Substitutions at a Minibinder Interface on Bacterial Thioredoxin

The most distinctive residue of this site is a tryptophan, a broad aromatic surface beside the active-site cysteines of bacterial thioredoxin, the target. Thioredoxin uses that cysteine pair to reduce disulfide bonds in other proteins. The binder is a 76-residue minibinder. Every structure and every binding effect described here is computed; none has been measured in a laboratory.

Target, thioredoxin: MSEEQMLILDDENFYNKTRSGLILVDFYADWCGPCKMLAPVLEAAAARLGSKATIAKLDIDASHKIAGSFQVTSVPTMILFKDGKEVNRLVGLRDEEAIVNFVLAAQ
Starting binder: MSEVEKFLELARKIPGKIKEFEARAEKDGKGLVTLYISILYKDDDILTTALLRITVPEEEYKKIYERIREEVKKLQ

The predicted pose of the binder on its target:
Amino acid sequence: MSEEQMLILDDENFYNKTRSGLILVDFYADWCGPCKMLAPVLEAAAARLGSKATIAKLDIDASHKIAGSFQVTSVPTMILFKDGKEVNRLVGLRDEEAIVNFVLAAQ
Amino acid sequence: MSEVEKFLELARKIPGKIKEFEARAEKDGKGLVTLYISILYKDDDILTTALLRITVPEEEYKKIYERIREEVKKLQ
């Protein structure tokens, strides 16, 4: 069976998909080593968070407009949105516990 | 300020230790080159990559790359 699929964001769907709820967006690039190490951690964090929050991913090479709007120049950068508004961000590779706590602190 | 200058300003403020500098160029076959620059750094055990992606005329990309390499080398 396939593994849980994370929500994929781009320049076209970003605002529609982040408009409501608690959504953590992982800004990444395919050529970024720490980003690759973060991917399985985000899958585990998503499982723990369940319906409390959504974890999504955005490829900064494919979606320049949104990445530029949030001034993402270092990756991974995880930006937390609550009802469409950025409320906090984490820069750099983090473990599962740090990510879960970061998201739940913004409830 | 140019994208290169903004990136170098950011690089000079990188906390902790620069671990790797890597660069790659992609030619479009139409006289443009996209230059991909990455700086892997570690601060307080947190790994992060600072990135620059720019598209420049093919005749200029090597000079731009060499300038960036020299400036980052001073930070290592």

The tryptophan is Trp31 of the target. Around it lie Cys32, Gly33 and Pro34, the loop Thr73 to Pro76, the stretch Val91 to Arg94, and the acidic Asp61. The binder meets this surface mainly with two strands. On the first, Tyr36 and Ser38 rest against Trp31, and Leu40 against Pro34. On the second, Ile46 and Thr48 touch Gly92, Leu47 covers Pro34 and Leu93, and Leu51 covers Trp31 and Val75. The backbones of Leu47, Thr49 and Leu51 hydrogen-bond to those of Leu93, Val75 and Thr73. Arg53 forms a salt bridge with Asp61 and a hydrogen bond to His64, while Leu10, on a helix, touches Thr73.

1. Consider Ile37 to Thr with Ile46 to Val. Relative to the incumbent, the predicted affinity of this mutant for the target is lowered, and by a large margin. Val46 still rests against the target's Gly92 and Arg94, and Thr37 still only grazes Trp31, as Ile37 did. The contacts therefore do not explain the loss. One possibility is that threonine, more polar than isoleucine, suits position 37 poorly. The incumbent stays.

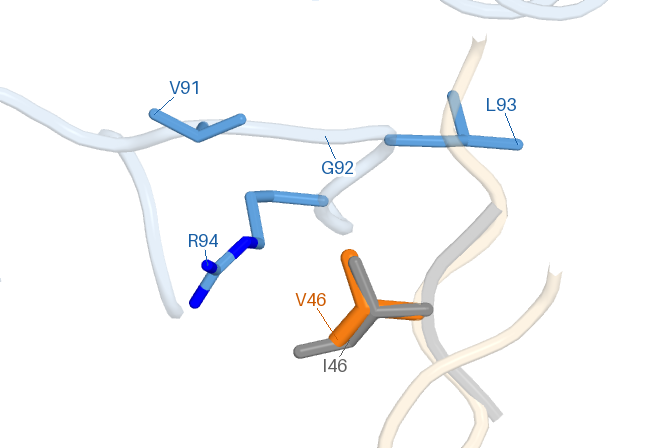
Ile46 to Val near target residues Val91, Gly92, Leu93 and Arg94, with the old side chain gray, the new one orange and the target's residues blue. Only one of the repeated predictions is pictured each time, with dashes for its possible hydrogen bonds; some don't hold up in repeat predictions, and the text doesn't count them.

2. Tyr36 to Pro with Leu52 to Tyr, compared with the incumbent, is predicted to preserve affinity for the target. Tyr36 lies against the target's Trp31, and Pro36 loses that contact. Leu52 has only a slight touch on Trp31, and Tyr52 has none. Meanwhile the binder's Thr49 gains contacts with Trp31 and Val75, and Leu51 gains one with Thr73. These gains may offset the lost aromatic contact. The incumbent is unchanged.

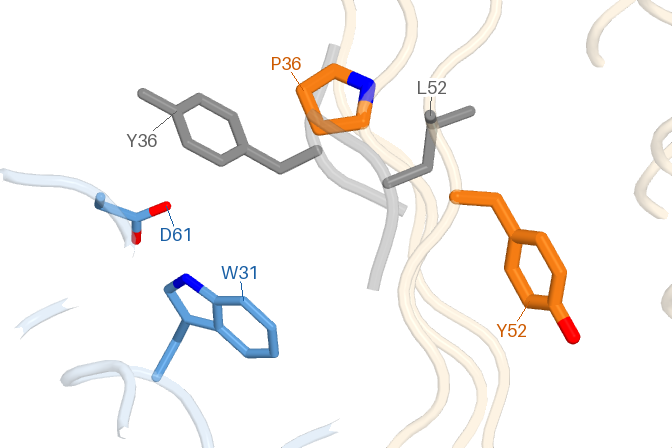
Tyr36 to Pro and Leu52 to Tyr near target residues Trp31 and Asp61.

3. The Leu10 to Met, Leu52 to Ile mutant's predicted affinity for the target decreases plainly. Leu10, on the first helix, rests against the target's Thr73, and Met10 does not keep that contact. Ile52 also gives up the faint touch that Leu52 has on Trp31. Losing nonpolar contact at the helix may contribute, but the two substitutions are not separated. Neither is carried forward.

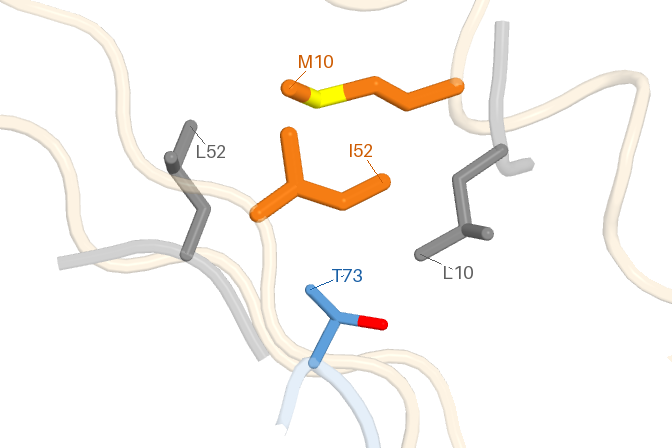
Leu10 to Met and Leu52 to Ile near target residue Thr73.

4. For the Thr49 to Arg mutant, predicted affinity for the target relative to the incumbent falls by a large margin. The backbone hydrogen bond from position 49 to the target's Val75 survives, and Arg49 even gains contact with Trp31 and Cys32. More contact does not mean a better prediction here. Arginine is long and charged where threonine is small, and the cost of crowding or burying it is a likely reason. Thr49 remains.

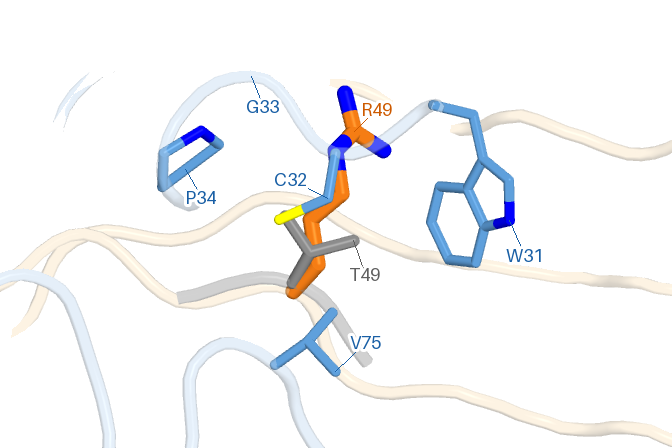
Thr49 to Arg near target residues Trp31, Cys32, Gly33, Pro34 and Val75.

5. With Ser38 to Pro and Thr49 to Ala, the mutant's grip on the target is predicted to be much looser than before. In the incumbent, Ser38 rests against the target's Trp31, and the backbone of Thr49 bonds to Val75. The mutant's modelled placement is too uncertain for its new contacts to be read. Proline cannot donate a backbone hydrogen bond, so it may disturb the strand, though Ala49 changes at the same time. Both are dropped.

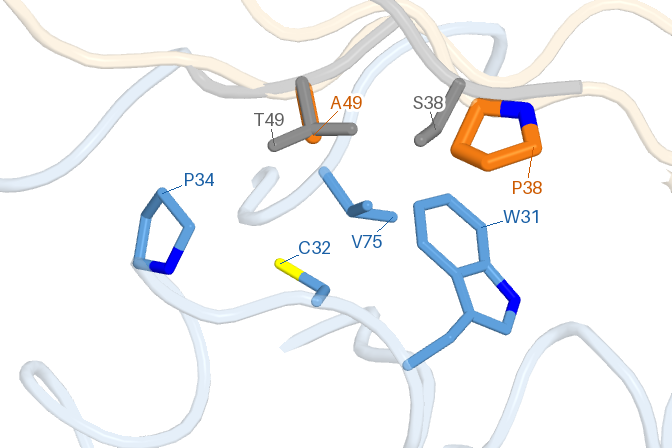
Ser38 to Pro and Thr49 to Ala near target residues Trp31, Cys32, Pro34 and Val75.

6. Consider Tyr36 to Arg with Thr49 to Ser. Relative to the incumbent, the predicted affinity of this mutant for the target is raised plainly. Arg36 keeps the contact with the target's Trp31 and adds a salt bridge with Asp61, while Ser49 retains the backbone bond to Val75. Attraction between opposite charges is a plausible reason, but the pair was tried only together. Arg36 and Ser49 both enter the new incumbent.

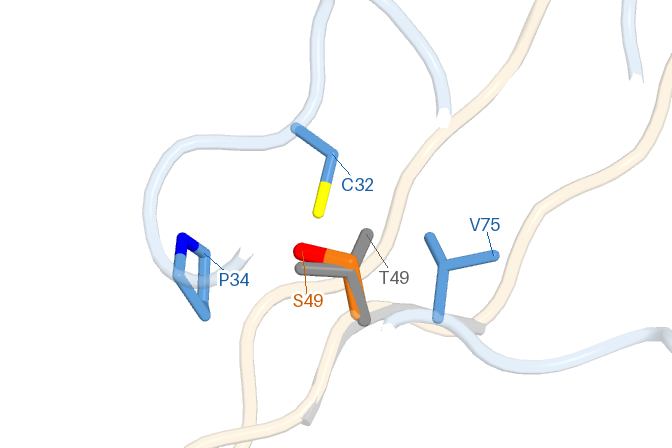
Thr49 to Ser near target residues Cys32, Pro34 and Val75.

7. Leu47 to Phe with Leu51 to His, compared with the incumbent, is predicted to reduce affinity for the target by a large margin. Phe47 keeps Pro34 and the backbone bond to Leu93 but loses side-chain contact with Leu93. His51 gives up the target's Val75 and the backbone bond to Thr73 in exchange for contact with Ala29 and a hydrogen bond to Asp61. The salt bridges from the binder's Arg36 and Arg53 to Asp61 also disappear. Exchanging nonpolar cover for a polar ring at position 51 may be part of the cost. The incumbent stands.

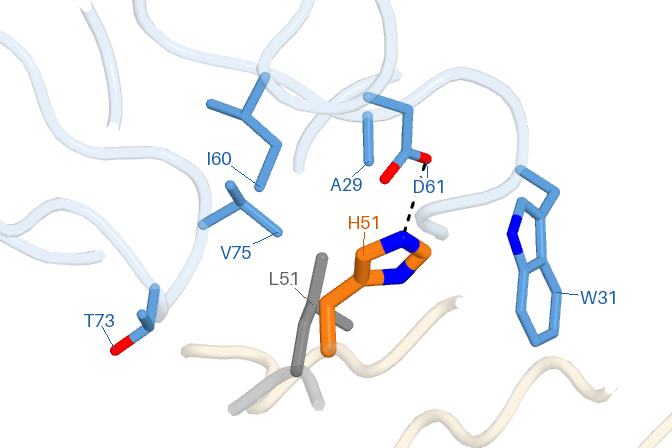
Leu51 to His near target residues Ala29, Trp31, Ile60, Asp61, Thr73 and Val75.

8. The Leu51 to Met, Arg53 to Ala mutant's predicted affinity for the target is maintained. Met51 keeps everything Leu51 has, namely Trp31, Val75 and the backbone bond to Thr73, and adds the target's Cys32. Ala53 gives up the salt bridge with Asp61 and the hydrogen bond to His64. The added nonpolar contact may balance the lost charge pairing, or neither may matter much. The incumbent is kept.

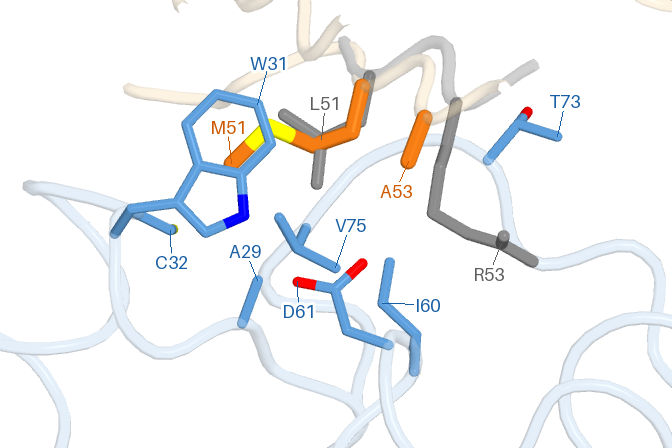
Leu51 to Met and Arg53 to Ala near target residues Ala29, Trp31, Cys32, Ile60, Asp61, Thr73 and Val75.

9. For the Tyr41 to Arg, Leu51 to Lys mutant, predicted affinity for the target relative to the incumbent falls by a large margin. Tyr41 has only a marginal touch on the target's Ser74, whereas Leu51 covers Trp31 and Val75. No trustworthy pose is available for the mutant, so its contacts stay unknown. A charged lysine is a poor match for the nonpolar surface under Leu51, which may explain some of the loss. Neither substitution is kept.

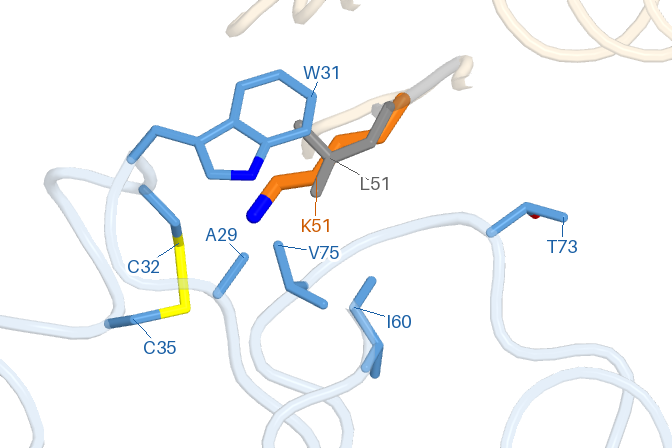
Leu51 to Lys, laid onto the earlier design's pose, near target residues Ala29, Trp31, Cys32, Cys35, Ile60, Thr73 and Val75.

10. With Arg24 to Tyr and Thr48 to Arg, the mutant's grip on the target is predicted to be much looser than before. Arg24 makes no lasting contact with the target, while Thr48 sits against Ser74 and Gly92. The mutant's pose is again too doubtful to interpret. Arginine is far larger than threonine and charged, so crowding at position 48 is a reasonable suspicion, not a demonstrated cause. The incumbent holds.

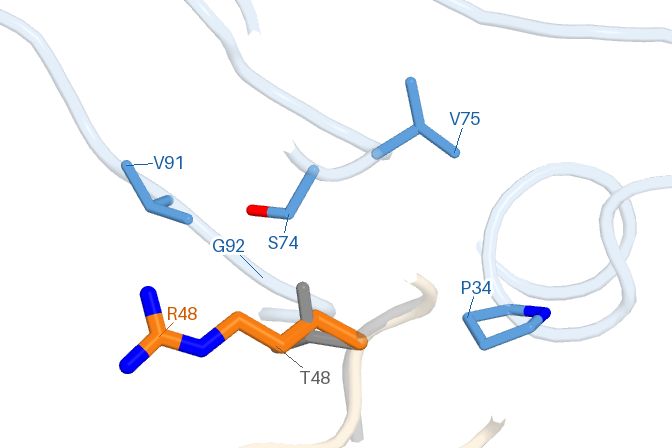
Thr48 to Arg near target residues Pro34, Ser74, Val75, Val91 and Gly92.

11. Consider Leu40 to Gly, Tyr41 to Phe, Ser49 to Ala and Leu51 to Asn together. Relative to the incumbent, the predicted affinity of this mutant for the target is lowered plainly. Gly40 has no side chain to cover the target's Pro34. Asn51 leaves Trp31's side chain and Val75, touching Ala29 and hydrogen-bonding to the backbone of Trp31 instead. Ala49 keeps its backbone bond to Val75, while Phe41 loses a faint touch on Ser74. Both arginine salt bridges to Asp61 go as well. Reduced nonpolar cover is a likely contributor, but four changes cannot be untangled. None is retained.

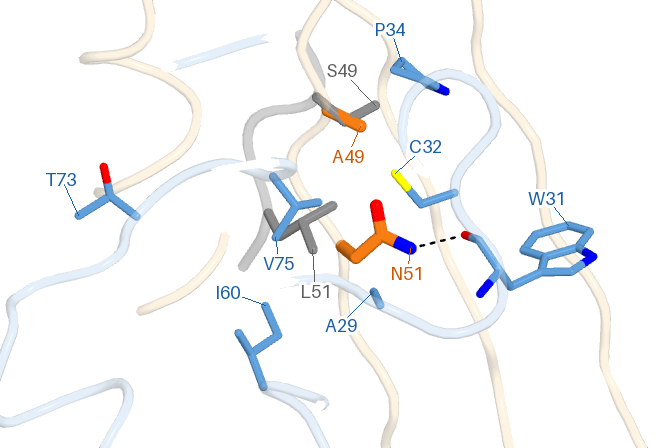
Ser49 to Ala and Leu51 to Asn near target residues Ala29, Trp31, Cys32, Pro34, Ile60, Thr73 and Val75.

12. Ser38 to Val, Leu47 to Trp, Thr48 to Met and Leu51 to Ile, compared with the incumbent, are together predicted to reduce affinity for the target by a large margin. Val38 still meets the target's Trp31. Trp47 keeps Pro34 and the backbone bond to Leu93 but not side-chain contact with Leu93. Met48 loses Ser74, and Ile51 exchanges Trp31 for Ile60. All four new side chains are nonpolar, so greasiness alone is evidently not enough; a poorer fit in size and shape may be to blame. The incumbent remains.

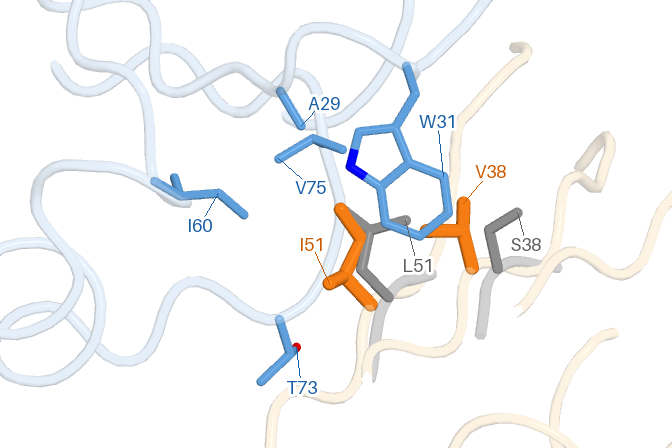
Ser38 to Val and Leu51 to Ile near target residues Ala29, Trp31, Ile60, Thr73 and Val75.

13. The Ser38 to Glu mutant's predicted affinity for the target increases plainly. Ser38 rests against the target's Trp31; Glu38 instead touches Cys32, and its side chain hydrogen-bonds to the backbone of Gly33. Leu10 regains Thr73, although Arg36 loses its salt bridge with Asp61 and Leu51 its backbone bond to Thr73. The new hydrogen bond, within reach of a longer polar side chain, is the likeliest reason. As the only substitution, Glu38 earns the credit and joins the incumbent.

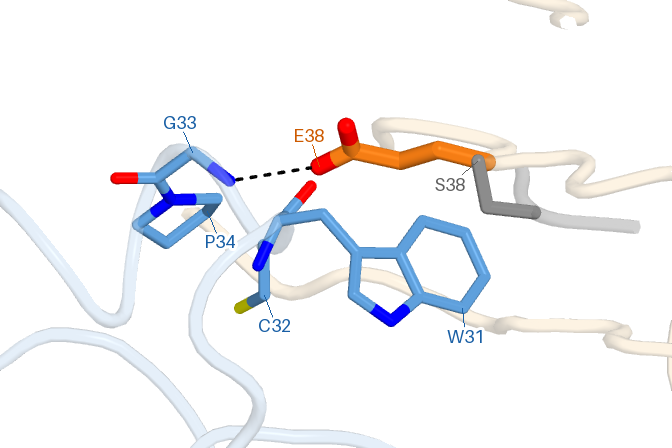
Ser38 to Glu near target residues Trp31, Cys32, Gly33 and Pro34.

14. For the Ile14 to Lys mutant, predicted affinity for the target relative to the incumbent stays level. Ile14, in a loop, makes no lasting contact, while Lys14 rests against the target's Ser74. In return, Tyr41 loses a hydrogen bond to Ser74 and Thr48 its contact there. One set of contacts on Ser74 seems to replace another. Ile14 is kept.

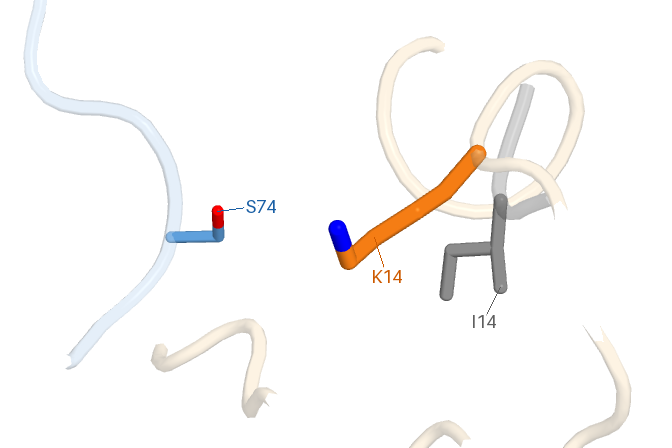
Ile14 to Lys near target residue Ser74.

15. With Leu51 to Ile and Arg53 to Gln, the mutant's grip on the target is predicted to be much looser than before. Leu51 lies over the target's Trp31 and Val75, and Arg53 against Asp61. The mutant's pose is not reliable enough to show what replaces them. Glutamine lacks arginine's positive charge, a possible handicap beside Asp61, but position 51 changes too. The incumbent is unaltered.

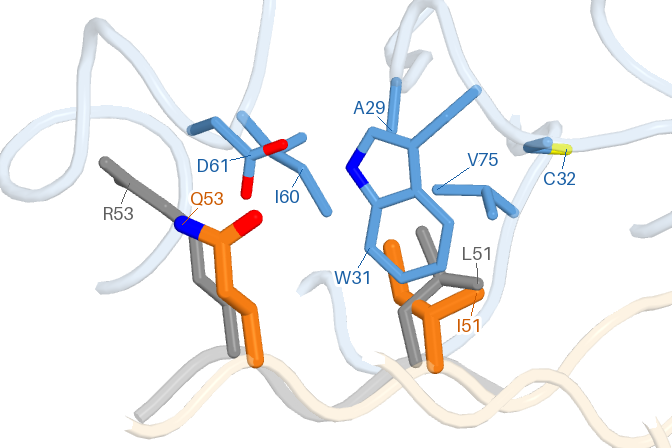
Leu51 to Ile and Arg53 to Gln near target residues Ala29, Trp31, Cys32, Ile60, Asp61 and Val75.

16. Consider Leu47 to Glu. Relative to the incumbent, the predicted affinity of this mutant for the target is lowered by a large margin. Leu47 covers the target's Pro34 and Leu93 and bonds to Leu93 through its backbone. No dependable pose shows what Glu47 does. A negative charge facing two nonpolar residues is the probable problem, and here no other substitution shares the blame. Leu47 stays.

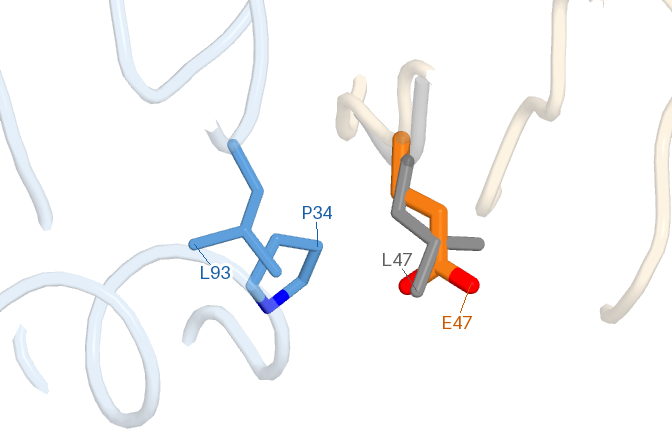
Leu47 to Glu near target residues Pro34 and Leu93.

17. Leu52 to Gln, compared with the incumbent, is predicted to reduce affinity for the target by a large margin. Both side chains merely graze the target's Trp31, so the contacts do not account for so large a drop. Leu52 may matter more to the binder's own packing, where a polar glutamine would be unwelcome. Leu52 is retained.

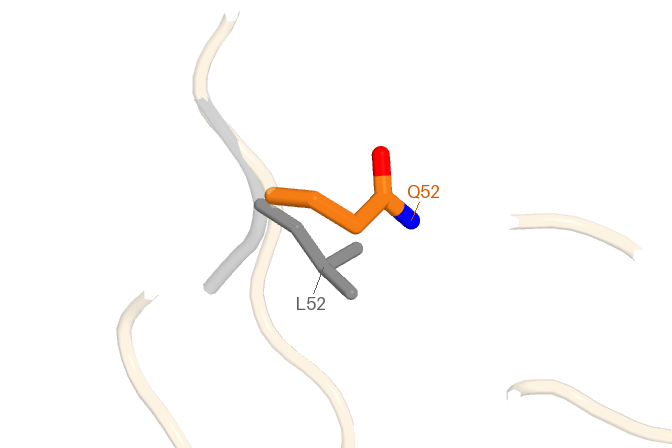
Leu52 to Gln, with no target residue close enough to be drawn.

18. The Thr48 to Asn, Leu52 to Trp mutant's predicted affinity for the target decreases by a large margin. Asn48 keeps the target's Gly92 and gains hydrogen bonds to Ser74 and to the backbone of Val75. Trp52 still only grazes Trp31, and Leu10 loses Thr73. The added hydrogen bonds do not rescue the mutant, and the contacts leave the size of the drop unexplained. The bulk of Trp52 is one suspect. Both substitutions are set aside.

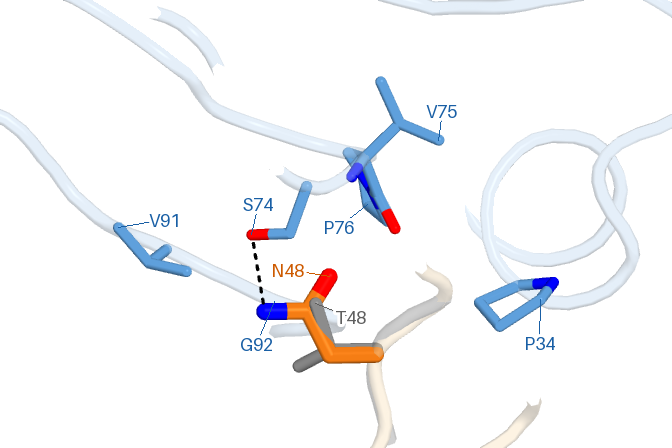
Thr48 to Asn near target residues Pro34, Ser74, Val75, Pro76, Val91 and Gly92.

19. For the Lys6 to Arg, Glu22 to Lys, Ala23 to Gly and Leu40 to Ile mutant, predicted affinity for the target relative to the incumbent rises plainly. Positions 6, 22 and 23 make no lasting contact with the target before or after. Ile40 keeps Leu40's place against Pro34, as expected for a nonpolar side chain of equal size. Leu51 gains Cys32, while Tyr41 loses its hydrogen bond to Ser74 and Thr48 its contact with Gly92. The contacts do not show which substitution helps. All four are carried forward.

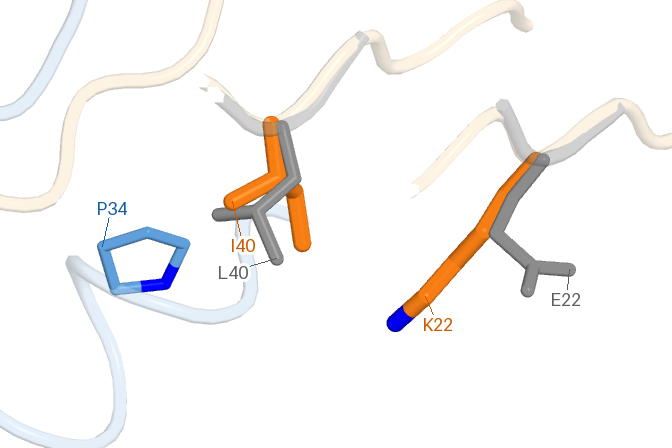
Glu22 to Lys and Leu40 to Ile near target residue Pro34.

This last mutant is the best design overall, with predicted affinity far above that of the starting binder. It differs from the start at Arg6, Lys22, Gly23, Arg36, Glu38, Ile40 and Ser49.

Best binder: MSEVERFLELARKIPGKIKEFKGRAEKDGKGLVTLRIEIIYKDDDILTSALLRITVPEEEYKKIYERIREEVKKLQ

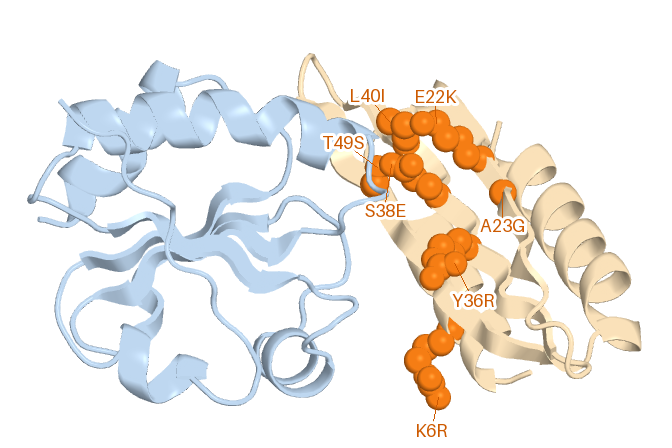
The whole complex, target pale blue and binder pale orange, with the side chains that differ from the start as orange spheres.

What this target wants from a binder

The predictions favor a nonpolar center with selected polar contacts around it. Leucine at position 47 covers the target's Pro34, Met37 and Leu93. Glutamate there is clearly unfavorable on its own, and phenylalanine and tryptophan appear only in losing combinations. Leucine at 51 covers Trp31, Cys32 and Val75. Methionine holds level alongside Ala53, whereas histidine, lysine, asparagine and isoleucine all occur in weaker mutants, each with other changes.

Glutamate at 38 is the best-supported gain, reaching the backbone of Gly33. Position 49 favors a small residue: arginine fails alone, and serine arrives with a gain shared with Arg36. Arginine at 36 suits the neighborhood of Trp31 and Asp61, but its salt bridge is absent from the best design, so that bridge should not be treated as essential.

Position 40 favors leucine or isoleucine against Pro34, and leucine at 10 usefully meets Thr73. Thr48 is best left alone, since arginine, methionine and asparagine all accompany large losses. Leu52 also deserves caution: glutamine alone is costly despite almost no contact with the target. Above all, the predictions advise against placing charge over the nonpolar patch, or counting added contacts as proof of improvement.